Reading a minibinder's interface with NLR family CARD domain-containing protein 3

The surface this binder covers is made of a short strand, a helix and the loops around them. Leucines and an isoleucine give it a greasy middle, with aspartates, asparagines and a histidine close by, and the edge of the strand offers backbone hydrogen bonds. It belongs to NLR family CARD domain-containing protein 3 from Anthozoa, and the sequence here may be just one domain of that protein.

The target sequence: MQYSLKDVNCKLTQLDLGDNKIGDQGAAHLSDALKDVNCKLTQLDLGDNKIGDQGAAHLSDALKDVNCKLTQLDLGLETLGVTRSRAAHLSDALKDVNCKLTQLNLRRNKIGRQGAAHLSDALKDVNCKLTQLNRHRNKIGRQGVAHLSDALKAVNGKLTQVNLCGNN

The starting design, a 63-residue minibinder: EIEKYLKKFKEALTSKESNKPLEEILRDLLSKLPTDSESSKDIAKALQALKNGKIGSLKFKID

Predicted complex (target, then binder):
């Protein structure tokens, strides 16, 4: 019995670290893990943390890695940050053939009009696999909403549901 | 703080050997959390699942 645990790999597939004041260095550690072939994570919740532009860049690199198995990522924010750069980094990852994300939560990211444009470009990309994008309370304006609505109807057609409530 | 645990989580998530790195993290967290907190209850459940070889998800908050 005592040897049975010796040969068991970590089977953790879902990690929720929401509301933990995780910064860019913490995101870098998690990103390094996500690029490892032994990491089995498919769902990662990092909402309500302190991840800024560098952290988003680290996560984007991980999402482009062939070994990364994430299909769901939550980056909801309550604090101020540079929202446009985060959207650009994530949009680059979504266009990568290795990115496996089907669900992305950007609740309260304040991504703005420019961030919405970046995401719209990514949603039109043939490699983008998103089927759900949560955009609650992002202050993207009516023009940002129009950009995303057009992307939903684009030839790529993979995204079937976008939650835009509360984005005035 | 959380940063130290995230470094250890990287080791646990990439380990081929056993659940011991993850078990050590969870026991250390449990020793530092109030015994009646929701986080303490979540970690205790995770430790029990880990011993049964059935851990698939983990949620905790240090603050």
């Amino acid at each position: 019995m005592q040897y049975s645990l010796k040969d068991v790999n970590c089977k953790l597939t879902q990690l929720d670290l929401g509301d933990n004041k995780i910064g860019d260095q913490g995101a870098a550690h998690l990103s390094d893990a996500l690029k490892d072939v032994n990491c089995k994570l498919t769902q990662l919740d990092l909402g309500d943390n302190k991840i800024g532009d560098q952290g988003a860049a680290h996560l984007s690199d991980a999402l482009k890695d062939v070994n990364c198995k994430l299909t769901q990522l939550d980056l909801g924010l309550e604090t101020l940050g540079v929202t446009r750069s985060r959207a650009a980094h994530l949009s680059d990852a979504l266009k990568d053939v290795n990115c496996k994300l089907t669900q992305l939560n950007l609740r309260r990211n304040k991504i703005g009009r420019q961030g919405a444009a970046h995401l719209s470009d990514a949603l039109k990309d043939v490699n983008c696999k998103l089927t759900q994008l949560n955009r609650h309370r992002n202050k993207i304006g009516r023009q940002g909403v129009a950009h995303l609505s057009d992307a939903l109807k684009a030839v790529n057609g993979k995204l079937t549901q976008v939650n835009l409530c509360g984005n005035n | 703080e959380i940063e130290k645990y995230l470094k250890k989580f990287k080791e646990a998530l990439t380990s081929k050997e056993s659940n011991k790195p993850l078990e050590e993290i969870l026991r250390d967290l449990l020793s530092k959390l109030p015994t009646d907190s929701e986080s303490s209850k979540d970690i205790a459940k995770a430790l029990q699942a880990l011993k049964n070889g059935k851990i698939g998800s983990l949620k905790f908050k240090i603050d």

The binder lays its first helix against the target's helix and pairs a strand near its C-terminus with the target's strand. Each mutant carries one or more replacements in the binder and is compared with the working design, the best one so far. All the structures are predicted, and every verdict on binding is computed from them rather than measured.

What does Leu22→Glu do to affinity for the target? It reduces it sharply, by prediction. Leu22 sits in the binder's second helix and only grazes target Cys10, yet the mutant cannot be placed on the target with any certainty. So slight a contact hardly explains the loss. The leucine may help hold the binder's helices together, a job that would suit a charged side chain poorly.

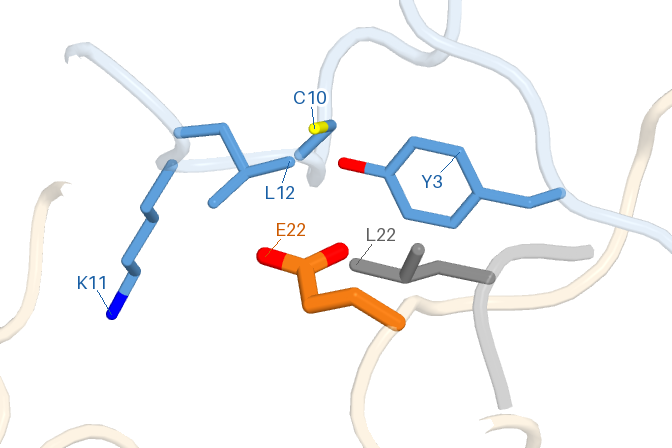
Leu22→Glu near target Tyr3, Cys10, Lys11 and Leu12, with the old side chain gray, the new one orange and the target's residues blue. Only one of the repeated predictions is pictured each time, with dashes for its possible hydrogen bonds; the description keeps to bonds found in a majority of the models.

What is the predicted consequence of Ile55→Leu/Gly56→Asp? Decline. Both positions lie in the loop leading into the binder's strand, where Ile55 rests on target Leu12 and Gly56 makes backbone hydrogen bonds with target Thr13 and Gln14. The mutant has no reliable pose. Adding a charge where the strands begin to pair looks the more disruptive change, though this mutant cannot separate the two.

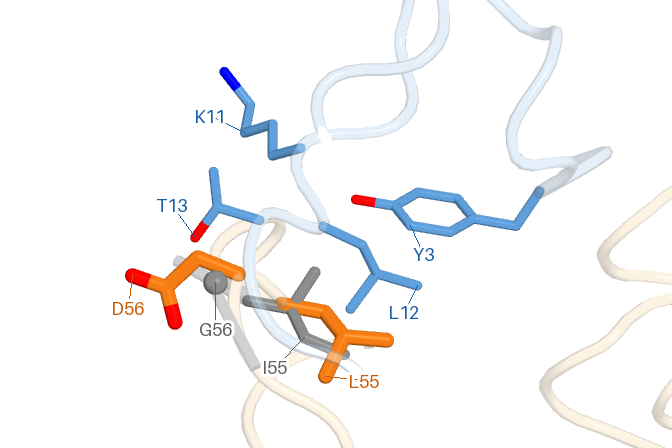
Ile55→Leu/Gly56→Asp beside target Tyr3, Lys11, Leu12 and Thr13.

Does Glu3→Gln/Ile55→Leu/Phe60→Ile reduce the binder's affinity? No, it is predicted to raise it greatly. In the first helix, Glu3 touches target Gln25 and bonds to the backbone of Gly26, whereas Gln3 bonds to the backbone of target Lys21 and Ile22. Leu55 keeps the contact with target Leu12. Ile60 gives up the phenylalanine's packing against target Leu17 but retains the backbone bonds to Asp16 and Asn20.

Isoleucine's branched side chain favors strands, which may help, but no single replacement can take the credit. All three enter the working design.

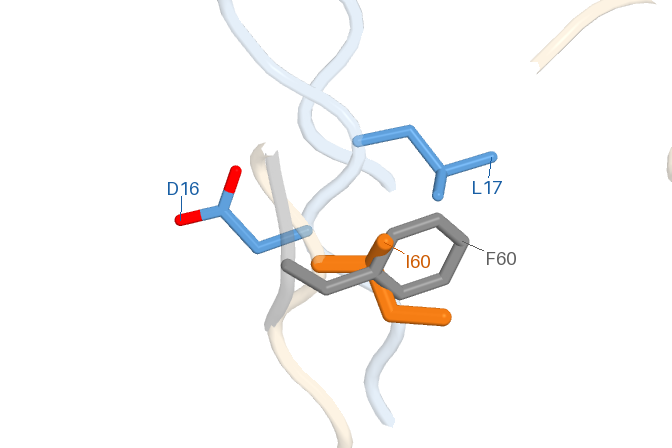
Phe60→Ile with target Asp16 and Leu17.

What is the binding outcome of Lys59→His? A predicted reduction. Lys59, on the binder's strand, lies against target Asp16. Histidine keeps that contact and even adds a hydrogen bond, so the contacts alone do not account for the drop. Perhaps lysine's full positive charge suits an acidic neighbor better than a mostly neutral ring does.

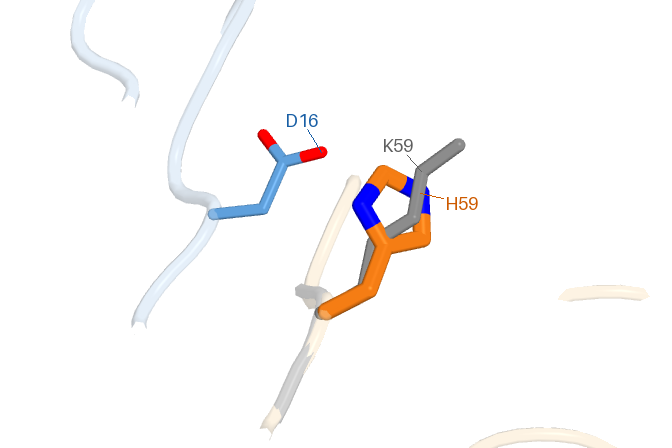
Lys59→His next to target Asp16.

Would Ile2→Met be expected to raise or lower binding? Raise it, most likely. In the working design, Ile2 at the start of the first helix touches only target Asn20. Methionine reaches target Leu17 and Ile22 as well, and binder Phe9 gains a contact with target Leu15. The longer, more flexible side chain seems to fill this hydrophobic corner better, and Met2 is carried forward.

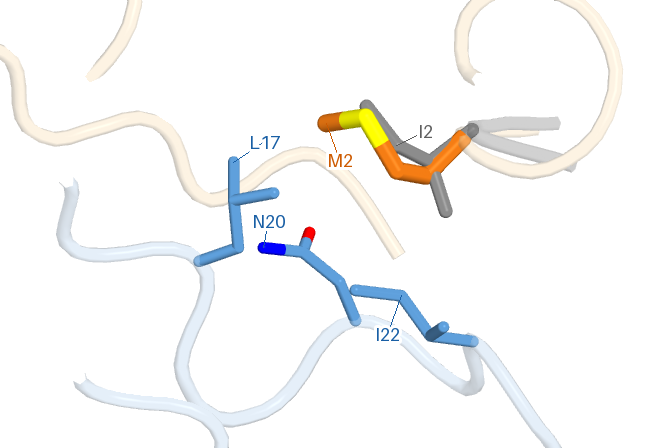
Ile2→Met among target Leu17, Asn20 and Ile22.

What is the expected effect of Gln3→Glu/Lys10→Glu? It should enhance binding. The restored Glu3 bonds to the backbone of target Gly23 and Gly26 instead of Ile22, near the start of the target's helix, where a negative charge is often welcome. Farther along the binder's helix, Lys10 forms a salt bridge with target Asp32. Glu10 trades this for a hydrogen bond and packing with target His29, while still touching Ala33.

That leaves two like charges close together, so the new bonds presumably outweigh some repulsion. Both replacements join the working design, their separate contributions unknown.

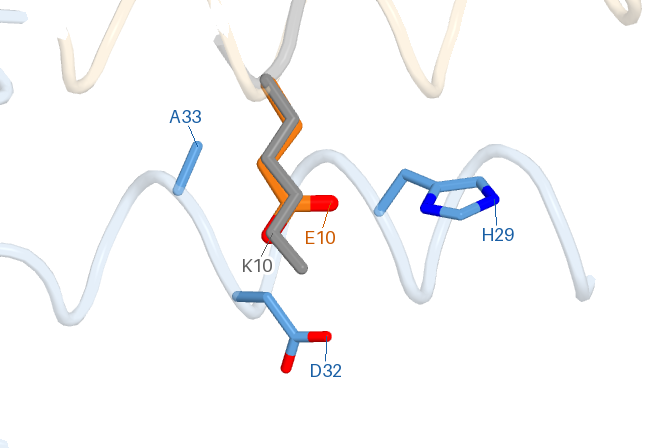
Lys10→Glu with target His29, Asp32 and Ala33.

What does Lys7→Arg/Gly56→Asn do to predicted affinity? It cuts it steeply. Lys7, in the first helix, leans on target His29, but arginine finds no lasting partner here. Asn56 preserves the glycine's backbone bonds. The binder as a whole shifts, and Met2 loses target Leu17, Asn20 and Ile22, which suggests the trouble lies mainly along the helix.

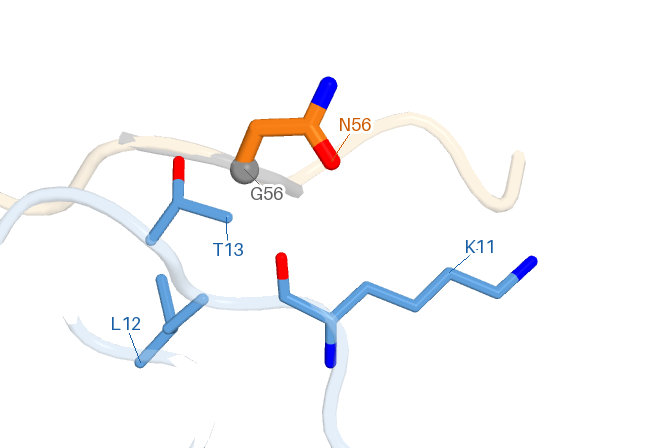
Gly56→Asn beside target Lys11, Leu12 and Thr13.

What verdict describes the modelled result of Lys7→Arg/Thr14→Ala? Decline, and a large one. Thr14, at the far end of the first helix, packs against target Ala33 and Asp36 and makes a backbone bond to Asn38. Neither Ala14 nor Arg7 holds a steady contact. Binder Leu6 also loses target Leu30, and Phe9 loses target Leu15, as though the helix were less firmly seated.

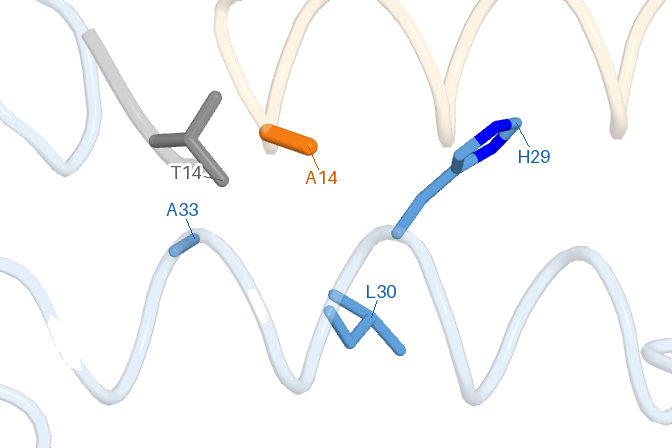
Thr14→Ala with target His29, Leu30 and Ala33, the old binder superimposed on the new pose.

Does Glu10→Asp/Glu17→Leu/Leu55→His lower affinity? Yes, the predicted drop is large, and no dependable pose emerges. Aspartate may be too short to reproduce Glu10's bond to target His29, and histidine puts a polar ring where Leu55 meets target Leu12. Glu17, in a binder loop, only brushes target Val8 and Asn9. Any of the three changes could contribute.

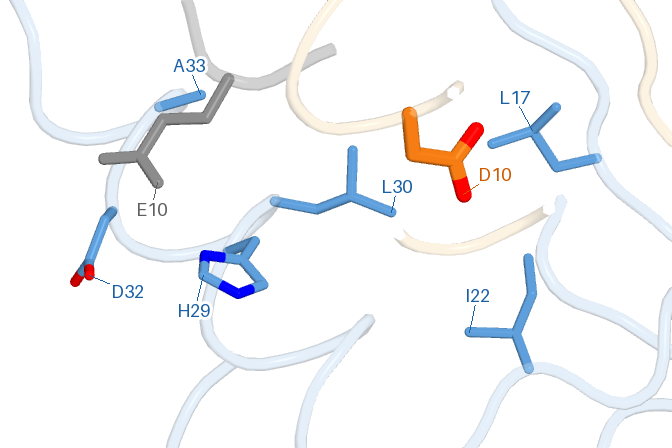
Glu10→Asp, overlaid on the earlier design's pose, with target Leu17, Ile22, His29, Leu30, Asp32 and Ala33.

How does binding come out with Thr14→Ala/Lys16→Glu? With a large predicted reduction. Lys16, in the loop after the first helix, has only glancing contact with target Asn9 and Asn38, while Glu16 forms a salt bridge with target Lys6. But Ala14 again loses the threonine's contacts, and binder Leu6, Phe9 and Leu13 lose target Leu30, Leu15 and Leu12, respectively. A salt bridge at the rim apparently cannot make up for that much hydrophobic packing.

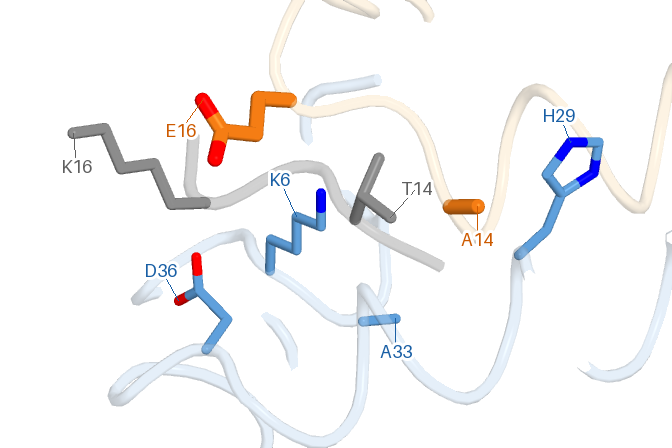
Thr14→Ala/Lys16→Glu with target Lys6, His29, Ala33 and Asp36, the old binder superimposed on the new pose.

Should Phe9→Tyr raise or lower binding? Lower it, most likely, and by a lot. Phe9 reaches from the first helix to target Leu15 and Leu17. Tyrosine adds just a hydroxyl group, yet the model can no longer settle the binder on the target. The likely reason is that this greasy spot offers the hydroxyl neither room nor a hydrogen-bonding partner.

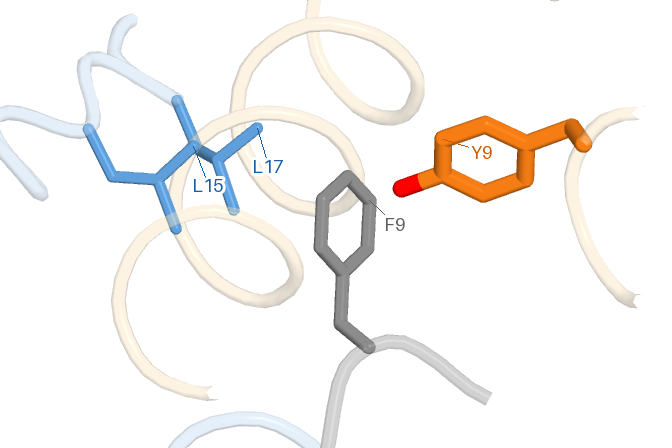
Phe9→Tyr, overlaid on the earlier design's pose, with target Leu15 and Leu17.

What effect is expected from Gly56→Asn alone? Essentially none, and the working design keeps its glycine. The bonds to target Thr13 and Gln14 come from the binder's backbone, and asparagine makes them too. Glycine is therefore not indispensable here, and the earlier loss with Lys7→Arg/Gly56→Asn points to the arginine or to the combination.

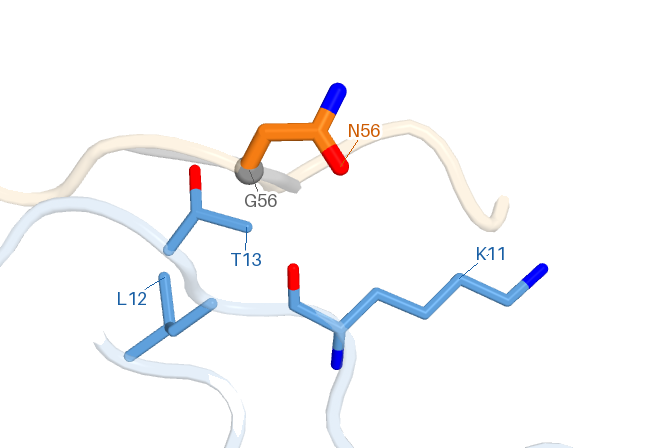
Gly56→Asn with target Lys11, Leu12 and Thr13.

What does Thr14→Asn/Leu55→Ile do to affinity? The prediction is a steep reduction. Asn14 keeps target Asp36 and the backbone bond to Asn38 but loses Ala33, perhaps for want of threonine's methyl group. Ile55 still touches target Leu12, as the leucine does. These are modest changes for so large a drop, and either replacement may be responsible.

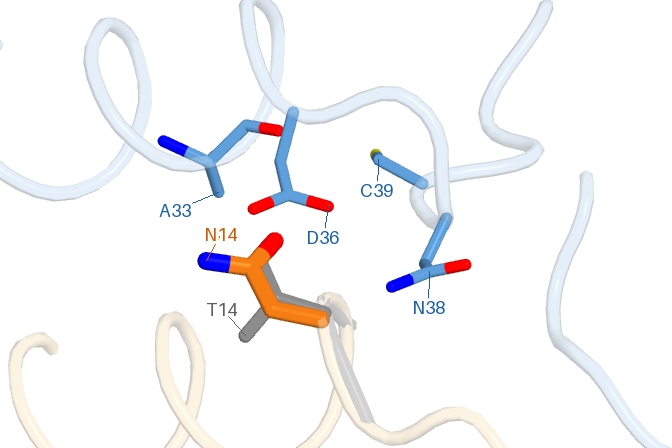
Thr14→Asn near target Ala33, Asp36, Asn38 and Cys39.

What is predicted for Lys7→Arg/Ile62→Phe? Decline, by a wide margin. This time Arg7 does stay against target His29. In the binder's tail, Phe62 keeps the isoleucine's backbone bond to target Asn20 and adds packing with Asn20 and Leu17. However, Met2 loses target Leu17, and Glu3 swaps its backbone partners for target His29. The ring may be competing with the methionine for space.

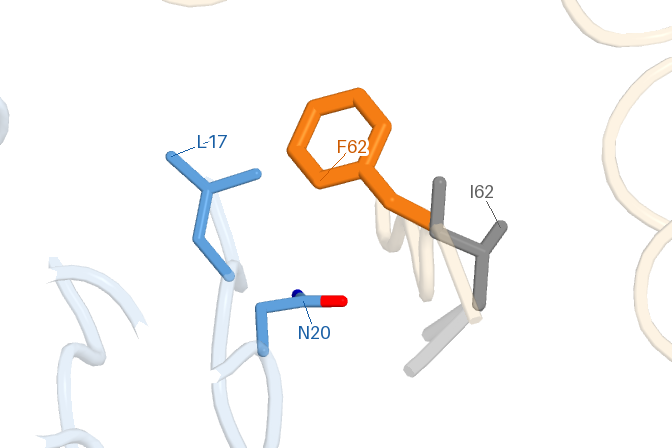
Ile62→Phe with target Leu17 and Asn20.

Does Ser18→Leu reduce affinity? Yes, severely, according to the model, which finds no trustworthy pose. Ser18 lies in the loop between the binder's first two helices and makes only faint contact with target Val8, Asn9 and Cys10. That explains little, but a bulky leucine might crowd the target or distort a turn that suits a small polar residue.

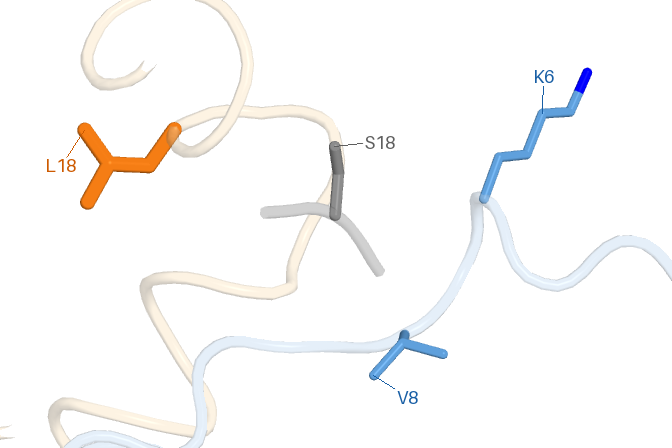
Ser18→Leu, overlaid on the earlier design's pose, with target Lys6 and Val8.

What is the outcome of Met2→Ile/Leu6→Met/Thr14→Ala? A large reduction in computed binding. Ile2 loses target Leu17 and only skims Asn20 and Ile22. Met6 keeps all of the leucine's partners, target Ile22, Gly26, His29 and Leu30. Ala14 holds on to target Asp36 and Asn38 here but again misses Ala33, and Phe9 loses target Leu15. The visible changes suggest weaker packing at both ends of the helix.

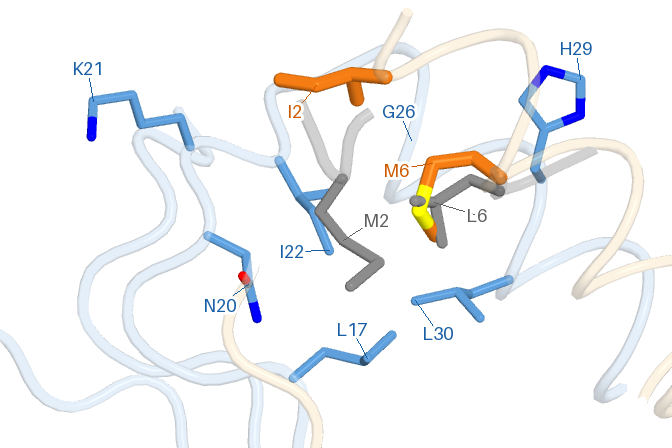
Met2→Ile/Leu6→Met among target Leu17, Asn20, Lys21, Ile22, Gly26, His29 and Leu30.

Would Met2→Ile/Ile62→Phe be expected to raise or lower binding? Lower it considerably, in all likelihood. Phe62 again covers target Leu17 and Asn20, while Ile2 touches target Lys21 in place of the methionine's three partners. Glu3 loses its bonds to target Gly23 and Gly26, as it did in the other Phe62 mutant. Even with methionine gone, the ring seems to be no substitute for a well-seated helix tip.

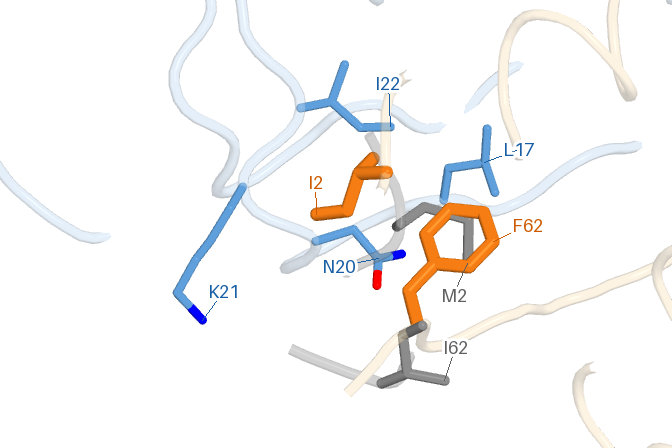
Met2→Ile/Ile62→Phe with target Leu17, Asn20, Lys21 and Ile22.

In short, what should Ile62→Thr do? It is expected to diminish binding greatly. Threonine keeps the backbone bond to target Asn20 and adds another hydrogen bond to the same residue. Yet the binder shifts, and Met2 loses all three of its target contacts. The isoleucine may support this corner from the binder's side, with a size and greasiness that neither threonine nor phenylalanine matches.

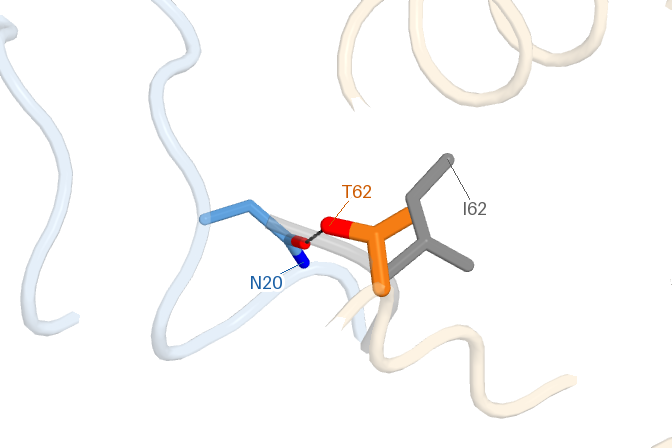
Ile62→Thr next to target Asn20.

What does Glu3→Thr/Leu55→Met/Leu58→Phe do to affinity? It brings a large predicted loss and leaves the pose unresolved. Threonine is probably too short for Glu3's bonds to target Gly23 and Gly26. Leu55 and Leu58 both pack against target Leu12, and Leu58 also touches Leu15 while pairing with the backbone of Gln14 and Asp16. A ring there might crowd the paired strands, though the three effects cannot be untangled.

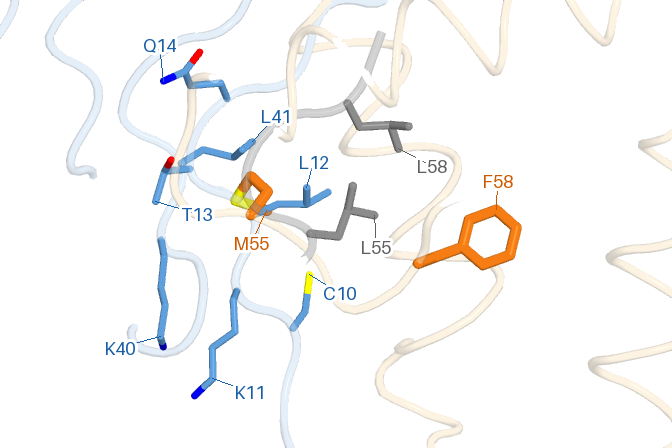
Leu55→Met/Leu58→Phe, overlaid on the earlier design's pose, with target Cys10 through Gln14, Lys40 and Leu41.

The best design overall is the one reached with Gln3→Glu/Lys10→Glu. With position 3 back to its original glutamate, it differs from the start by Ile2→Met/Lys10→Glu/Ile55→Leu/Phe60→Ile. It is predicted to bind far better than the starting design, and its interface is modelled with confidence.

The final sequence: EMEKYLKKFEEALTSKESNKPLEEILRDLLSKLPTDSESSKDIAKALQALKNGKLGSLKIKID

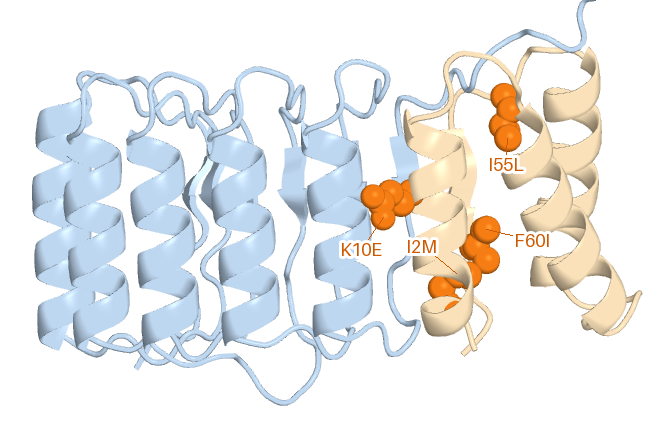
The whole final complex, with the target pale blue, the binder pale orange and the side chains that differ from the start as orange spheres.

For this target, the predictions favor a helix and a strand that together cover the hydrophobic middle. On the binder's helix, that means a long, flexible Met2 against target Leu17 and Ile22, Leu6 against Ile22 and Leu30, a ring without a hydroxyl at Phe9 against Leu15 and Leu17, and Leu13 against Leu12 and Leu41. Along the polar edge they favor Glu3 at the start of the target's helix, Lys7 and Glu10 beside target His29, and Thr14 against target Ala33, although these were only ever changed alongside other positions.

On the strand side, the favored design pairs the backbone of binder residues 56, 58 and 60 with target Thr13 through Asp16. It has leucines at 55 and 58 against target Leu12, isoleucines at 60 and 62, and lysines at 59 and 61 facing target Asp16 and Asp19. Binder position 56 accepts glycine or asparagine.

The predictions argue against a charge at binder position 22, a bulky leucine at 18, tyrosine at 9, histidine at 59 and threonine at 62. Every mutant that introduces Arg7 or Phe62, or gives up Thr14, also fares much worse. Above all, they discourage adding a hydrogen bond or salt bridge at the rim when it comes at the cost of the helix's hydrophobic packing.